An isoleucine on a loop of thymidylate kinase, with acidic residues close by on either side, is the landmark of the site that this 75-residue minibinder addresses. Every structure and outcome here comes from computer prediction, and none has been measured in an assay.

Target sequence: MNIIVEGPDNARKSTLIKFLEPHLGRSIIHNTVDKDAESVLVKQAKENALEGNSIYDRSAVISEYIYCMVLQRAPVIDIDIYSVAELVDNSITIFCLPPVTECLKTTKDEMPGVVENLQAIYDAYDKMVDELSCMGKQFFVFDWTIDSQEEVLEYINERIMKEWKK

Starting binder: GLEGMSADELLARFDTLRKEPHPDSAAIVAVGEQLADRFPDRLDDWLAENAGELTVRDRNWARRATRKVAERRAQ

Modelled complex:
């Protein structure tokens, strides 16, 4: 099963991935949120659905879903909450969601609209995570202010063990 | 402080803090630690009674608080 690390900017996704990589010995695959790269988004979304043992730094499926919601635009690929739910069912997913104020601390107030966009993106992730929980999906919500990276590794290992027992 | 609060007062505080527009995870977990340490049955009952209203983040705060109490007692 692939491992997906997702969340808003400044949620310490990269720090978590740097911790996980040596303990798991998996390749890291970076997905983009660049909307000008339609063919790249289609390719990455197809790759997300494939069986594998990679660590994804973002998912084109999840990130496109979030950005379409925030920007109120039609997705480049045919994505809805059920597409996200199916991906989460077939992966080990970690959502990095510390308090939004921690995400905002690294943003300069000198760039109008950046703070509002970060807040809107954060709220979209928070809403999506709650929707997935209501649908009975399994994932880990990592808040670095109260959770340890070892807890994430422990969760991943437990999910791998459950899959093996099948 | 929190050490002088009753179970009812601690549960009300937990509920108030989790509903804030920008919840403070550390503050919520500190209240949860008092509940888990002093009134674990009350915390468990409250979580069960409110299961339909609690978000995944609410449950994570309670879980982390319980884990911190267990870690402290194991030392």
């Amino acid at each position: 099963m692939n491992i997906i690390v997702e969340g808003p900017d400044n949620a310490r996704k990269s720090t978590l991935i740097k911790f996980l990589e040596p303990h798991l010995g998996r390749s890291i695959i970076h997905n983009t949120v660049d909307k000008d790269a339609e063919s790249v988004l289609v390719k990455q979304a197809k790759e997300n659905a494939l069986e594998g043992n990679s660590i994804y730094d973002r998912s084109a499926v999840i990130s496109e879903y979030i950005y379409c919601m925030v920007l109120q635009r039609a997705p480049v690929i045919d994505i809805d909450i059920y597409s996200v739910a199916e991906l989460v069912d077939n992966s080990i997913t970690i959502f990095c969601l510390p308090p939004v104020t921690e995400c905002l601390k690294t943003t300069k107030d000198e760039m109008p609209g950046v703070v509002e966009n970060l807040q809107a993106i954060y709220d979209a992730y928070d809403k999506m995570v709650d929707e997935l929980s209501c649908m009975g999906k399994q994932f880990f919500v990592f808040d670095w202010t109260i959770d340890s990276q070892e807890e994430v590794l422990e969760y991943i290992n437990e999910r791998i063990m459950k899959e093996w027992k099948k | 402080g929190l050490e002088g609060m009753s179970a009812d007062e601690l549960l009300a505080r937990f509920d108030t803090l989790r509903k804030e527009p920008h919840p403070d995870s550390a503050a919520i977990v500190a209240v949860g630690e008092q509940l888990a340490d002093r009134f674990p049955d009350r915390l468990d009952d409250w979580l069960a009674e409110n299961a339909g209203e609690l978000t995944v983040r609410d449950r994570n705060w309670a879980r982390r608080a319980t884990r911190k109490v267990a870690e402290r007692r194991a030392q």

That isoleucine is the target's Ile146. The binder faces it and the surrounding surface with helix 2, helix 4 and nearby loops.

## Trial 1: Position 59

Arg59, on the binder's helix 4, hydrogen-bonds to the target's Ser133. What does Arg59Ser do?

Prediction: Computed binding goes down sharply, and the variant cannot be placed reliably on the target. Serine can also form hydrogen bonds, but it is probably too short to span the gap that arginine crosses. The starting binder remains the working design.

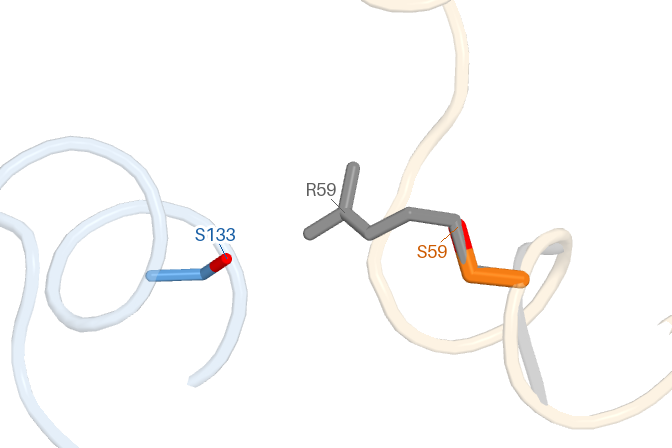
Arg59Ser is overlaid on the earlier pose, with the old side chain gray, the new one orange and the target's Ser133 blue. The close-ups each come from a single predicted structure, whose polar contacts are dashed; only those that persist from model to model count as bonds in the text.

## Trial 2: Position 25

On helix 2, the binder's Ser25 hydrogen-bonds to the target's Asp143 and rests against Ile146. How does Ser25Tyr compare?

Prediction: It ranks about the same and is not kept. The binder adopts a different pose, with Tyr25 against the target's Gly136. The tie therefore does not show that a ring fits where the serine sits.

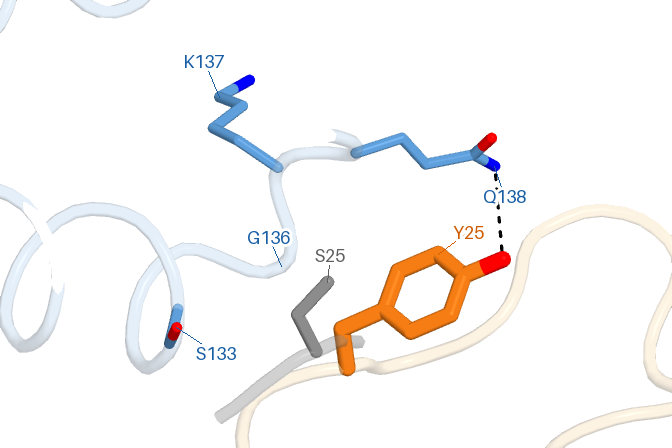
Ser25Tyr is shown near the target's Ser133, Gly136, Lys137 and Gln138, with the old binder overlaid on the new pose.

## Trial 3: Position 29

The binder's Val29, also on helix 2, leans on the target's Ile146. What follows from Val29Leu?

Prediction: The variant is predicted to bind more weakly, and its position on the target is uncertain. Both side chains are hydrophobic, so shape is the likely issue, with compact valine fitting beside Ile146 more easily than the longer leucine. Val29 stays.

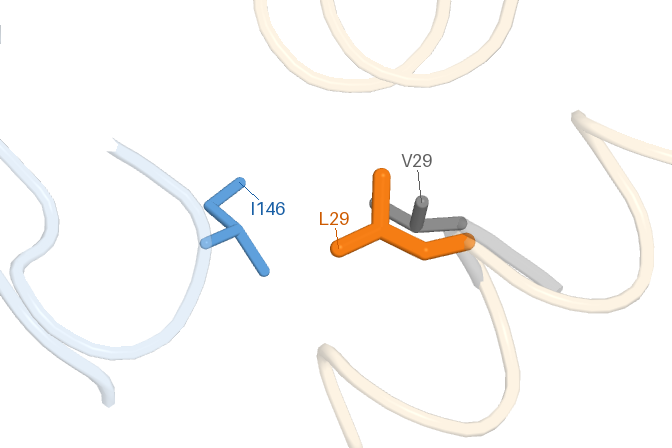
Val29Leu is overlaid on the earlier pose beside the target's Ile146.

## Trial 4: Positions 56 and 63

On the binder's helix 4, Val56 touches the target's Phe139 and Val141, while Arg63 forms salt bridges with Asp147 and Glu151. How does Val56Met + Arg63Leu fare?

Prediction: The pair is predicted to destabilize the complex greatly and is dropped. No dependable arrangement emerges. Removing a positive charge beside acidic residues is a plausible cost, but its effect cannot be separated from that of the methionine.

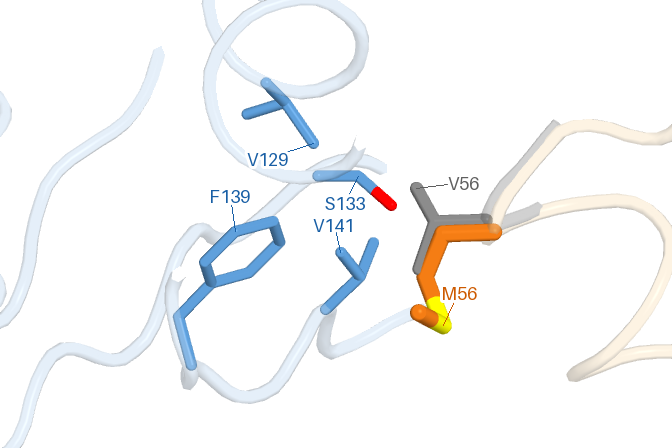
Val56Met is set on the earlier pose among the target's Val129, Ser133, Phe139 and Val141.

## Trial 5: Positions 22 and 60

The binder's loop residue His22 lies against the target's Val100 and Thr101, and Asn60 on helix 4 only grazes the target's Val141. What comes of His22Phe + Asn60Phe?

Prediction: Predicted affinity falls steeply, so neither change is kept. Either ring might crowd the interface or remove a useful polar group, but without a trustworthy pose the cause stays open.

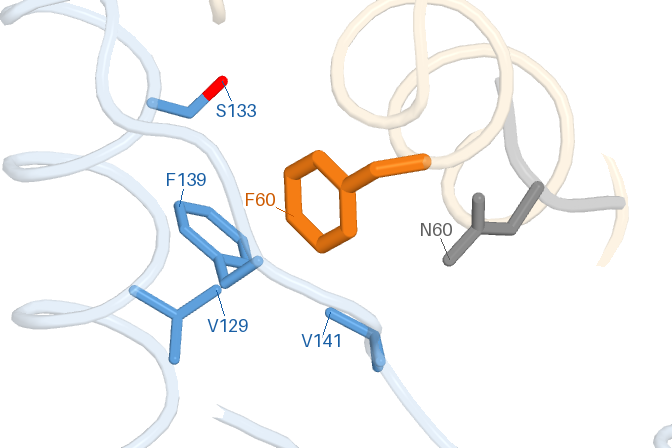
Asn60Phe appears with the target's Val129, Ser133, Phe139 and Val141.

## Trial 6: Positions 57 and 67

On helix 4, the binder's Arg57 hydrogen-bonds to the target's Tyr122 and pairs with Asp126, while Arg67 forms salt bridges with Glu151 and Glu154. What is the effect of Arg57Glu + Arg67Gln?

Prediction: The variant ranks worse, with no clear placement, and both arginines stay. One change reverses a positive charge facing acidic residues and the other removes one, so either or both could be responsible.

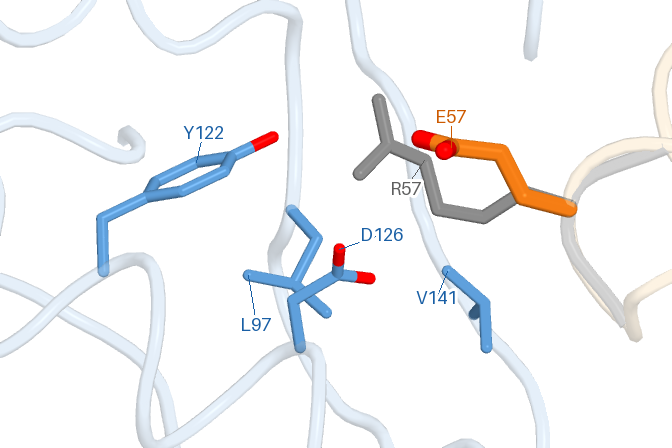
Arg57Glu is overlaid on the earlier pose with the target's Leu97, Tyr122, Asp126 and Val141.

## Trial 7: Positions 25 and 56

The binder's Ser25 meets the target's Asp143 and Ile146, and its Val56 meets Phe139 and Val141. Where does Ser25Met + Val56Phe rank?

Prediction: Computed binding goes down, and the pair is set aside. The model finds no convincing way to seat the binder. Methionine lacks the hydroxyl that bonds to Asp143, which may matter, though this trial cannot judge either change alone.

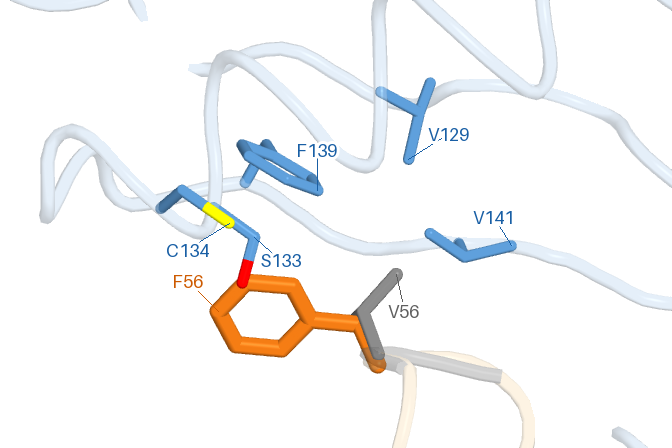
Val56Phe is set on the earlier pose among the target's Val129, Ser133, Cys134, Phe139 and Val141.

## Trial 8: Position 64

Arg64, on the binder's helix 4, lies along the target's Ile146, hydrogen-bonds to its backbone and forms a salt bridge with Glu151. What does Arg64Lys do?

Prediction: Predicted affinity rises sharply, and this variant becomes the working design. Lys64 keeps those contacts and adds a salt bridge with the target's Asp147. Elsewhere, the binder's Arg57 gains a hydrogen bond to the target backbone at Leu97. Lysine's smaller charged tip probably fits more neatly between the acidic side chains than arginine's broad, flat one.

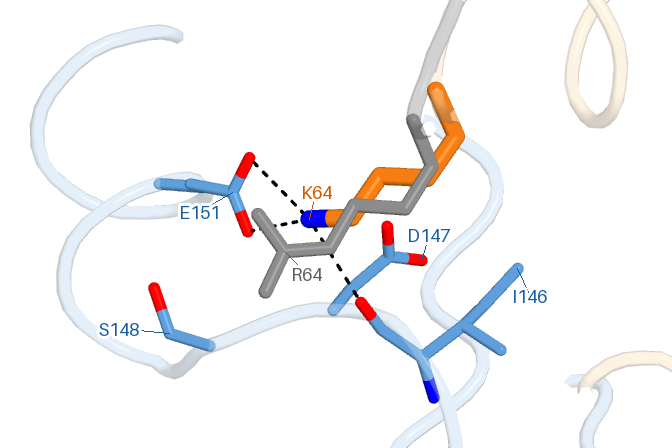
Arg64Lys appears with the target's Ile146, Asp147, Ser148 and Glu151.

## Trial 9: Positions 26 and 67

Ala26, on the binder's helix 2, just brushes the target's Ile146, while Arg67 pairs with the target's Glu151 and Glu154. How does Ala26Arg + Arg67Pro compare?

Prediction: Computed binding holds roughly level, and the working design is unchanged. Arg26 touches the target's Thr145 and hydrogen-bonds to its backbone, whereas Pro67 makes no lasting contact. A gain at one position may offset a loss at the other.

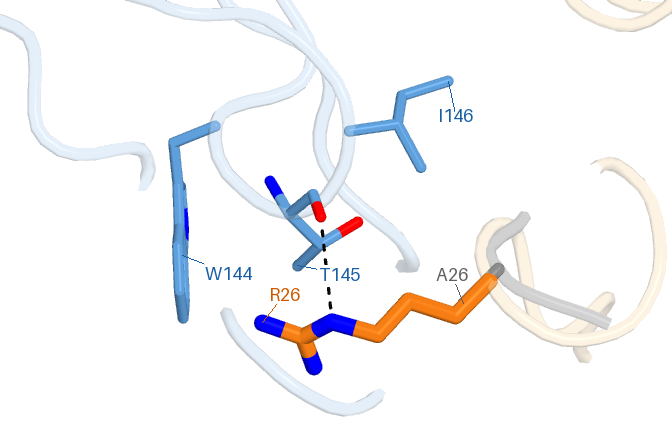
Ala26Arg is shown beside the target's Trp144, Thr145 and Ile146.

## Trial 10: Positions 25 and 64

The binder's Ser25 and Lys64 both touch the target's Ile146. The serine also bonds to Asp143, and the lysine pairs with Asp147 and Glu151. What follows from Ser25His + Lys64Met?

Prediction: This variant is predicted to bind far more weakly and is not carried forward. Its placement is unresolved. Methionine has roughly lysine's length without the charge, and histidine is much bulkier than serine, so lost salt bridges and crowding are both possible causes.

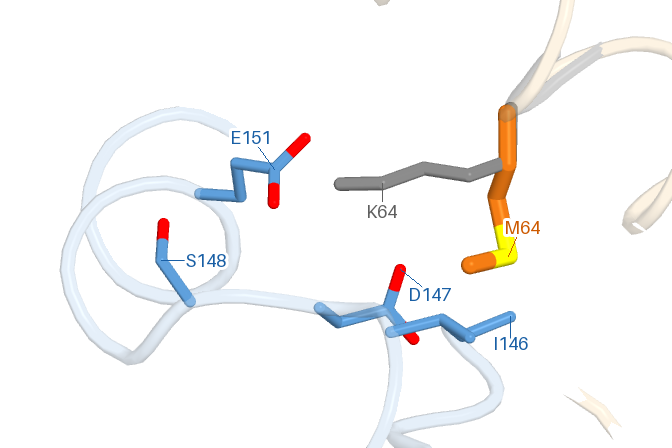
Lys64Met is overlaid on the earlier pose with the target's Ile146, Asp147, Ser148 and Glu151.

## Trial 11: Positions 56 and 67

In the working design, Val56 touches the target's Val129, Ser133 and Phe139, and its backbone hydrogen-bonds to Asp130. The binder's Arg67 still pairs with Glu151 and Glu154. What comes of Val56Phe + Arg67Lys?

Prediction: The pair is predicted to stabilize the complex, and both changes enter the working design. Phe56 keeps valine's contacts and also presses against the target's Asp130 and Val141, while Lys67 pairs only with Glu154.

Nearby contacts shift too. The binder's Lys64 leaves Ile146 to bond with the backbone of Val141 and lie against Asp147, its Lys68 takes up the Ile146 backbone, and its Thr55 loses touch with Asp130. The ring plausibly covers the hydrophobic patch more fully, though the two changes are not separated here. Val56Phe also appears in trial 7, so the accompanying residues seem to matter.

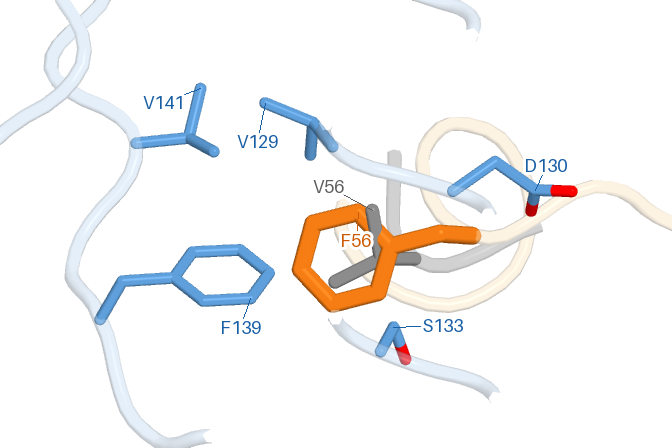
Val56Phe appears among the target's Val129, Asp130, Ser133, Phe139 and Val141.

## Trial 12: Positions 25 and 61

The binder's Ser25 now hydrogen-bonds to the target's Asp143 and Thr145 and rests on Ile146, which Trp61 on helix 4 only skims. How does Ser25Val + Trp61Leu fare?

Prediction: It ranks far worse and is dropped. Val25 touches the target's Pro99 and Ile146 but makes neither hydrogen bond, and Leu61 remains at the margin. The binder's His22 loses contact with Val100, and its Arg57 loses the links to Leu97 and Asp126. The missing hydroxyl may be to blame, or the tryptophan may help support the binder's own fold.

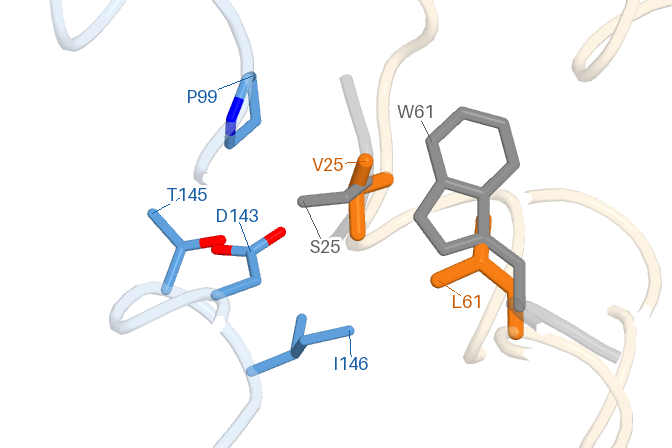
Ser25Val + Trp61Leu is shown with the target's Pro99, Asp143, Thr145 and Ile146.

## Trial 13: Position 56

The binder's Phe56 spreads over the target's Val129, Asp130, Ser133, Phe139 and Val141. What does Phe56Leu do?

Prediction: Predicted affinity falls a long way, so Phe56 stays. Leu56 keeps most of those contacts but no longer reaches Val141. The binder also loses the hydrogen bonds from Ser25 to Thr145 and from Arg57 to Leu97, although Lys67 gains a salt bridge with Glu151. This single change suggests that the ring's reach and shape help seat the whole binder.

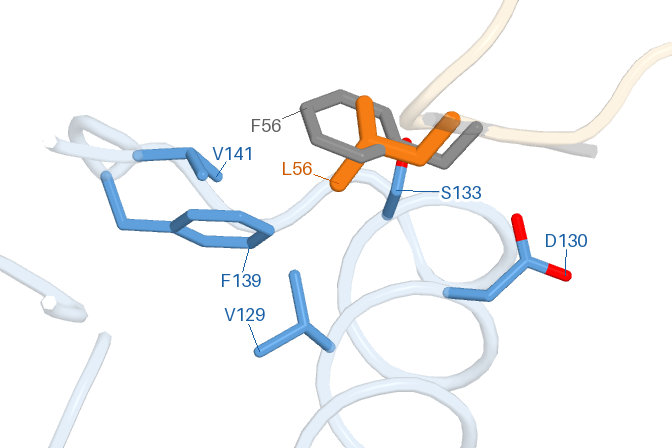
Phe56Leu appears among the target's Val129, Asp130, Ser133, Phe139 and Val141.

## Trial 14: Position 25

The binder's Ser25 bonds to the target's Asp143 and Thr145 while touching Ile146. What is the effect of Ser25Thr?

Prediction: Computed binding goes down steeply, and serine is retained. Thr25 keeps both hydrogen bonds but rests against the target's Pro99 instead of Ile146. Its extra methyl group may disturb a close fit, though so modest a shift in contacts does not fully explain so large a loss.

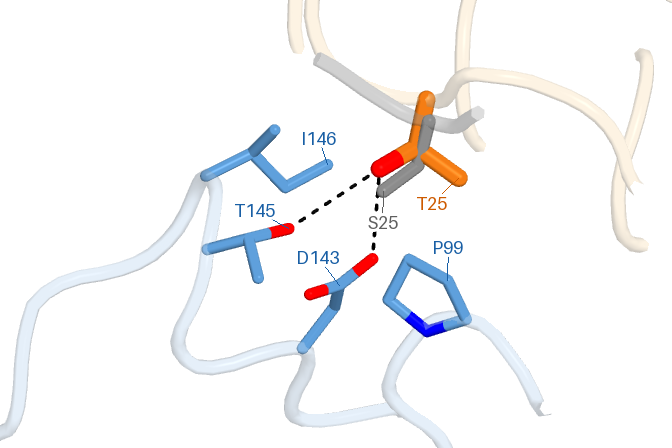
Ser25Thr is shown beside the target's Pro99, Asp143, Thr145 and Ile146.

## Trial 15: Positions 56 and 57

The binder's Phe56 covers the patch around the target's Phe139, and its neighbor Arg57 engages the target's Tyr122, Asp126 and Leu97 backbone. Where does Phe56Tyr + Arg57Ile rank?

Prediction: The variant is predicted to bind more weakly and is not kept. Tyr56 reproduces phenylalanine's contacts, while Ile57 trades all of arginine's polar links for a contact with the target's Val141. That points toward position 57 as the cause, although neither change is tested alone.

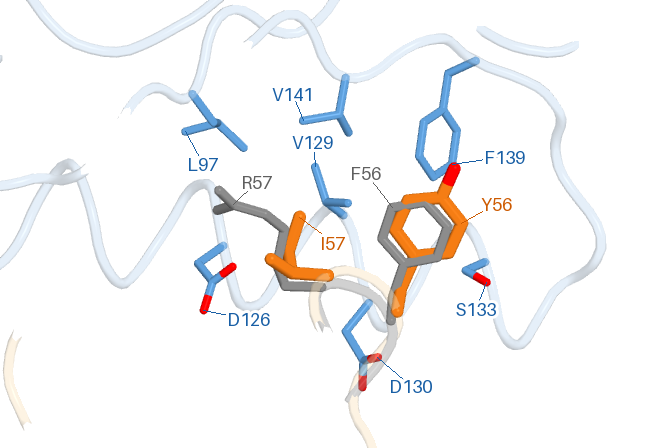
Phe56Tyr + Arg57Ile appears with the target's Leu97, Asp126, Val129, Asp130, Ser133, Phe139 and Val141.

## What does this target want from a binder?

The best design overall comes from trial 11. It carries Val56Phe + Arg64Lys + Arg67Lys and is predicted to bind far more tightly than the starting binder, with a confidently modelled interface.

Final binder: GLEGMSADELLARFDTLRKEPHPDSAAIVAVGEQLADRFPDRLDDWLAENAGELTFRDRNWARKATKKVAERRAQ

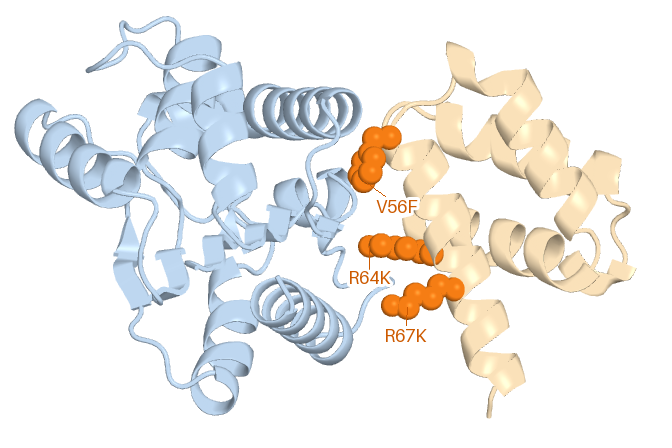
The whole final complex shows the target in pale blue, the binder in pale orange and the side chains that differ from the start as orange spheres.

The predictions favor an aromatic ring at binder position 56, broad enough to cover the target's Val129, Phe139 and Val141. Beside it they favor arginine at 57, reaching Tyr122, Asp126 and the Leu97 backbone. Farther along helix 4, positive charges suit the target's acidic residues. Lysine is strongly preferred to arginine at 64, near Asp147, while Lys67 pairs with Glu154 and Lys68 bonds to the Ile146 backbone.

Against the target's Ile146, the predictions favor small residues on helix 2, serine at 25 and valine at 29, where even one added carbon lowers computed binding. The binder's His22 completes the interface at the target's Val100, Thr101 and Gln119.

They disfavor leucine at 29 or 56, threonine at 25, and phenylalanines at 22 and 60 together. Variants that remove the positive charge at 57, 59, 63 or 64 all rank worse, although only the change at 59 is tested alone, and neither Arg59 nor Arg63 is among the final design's contacts.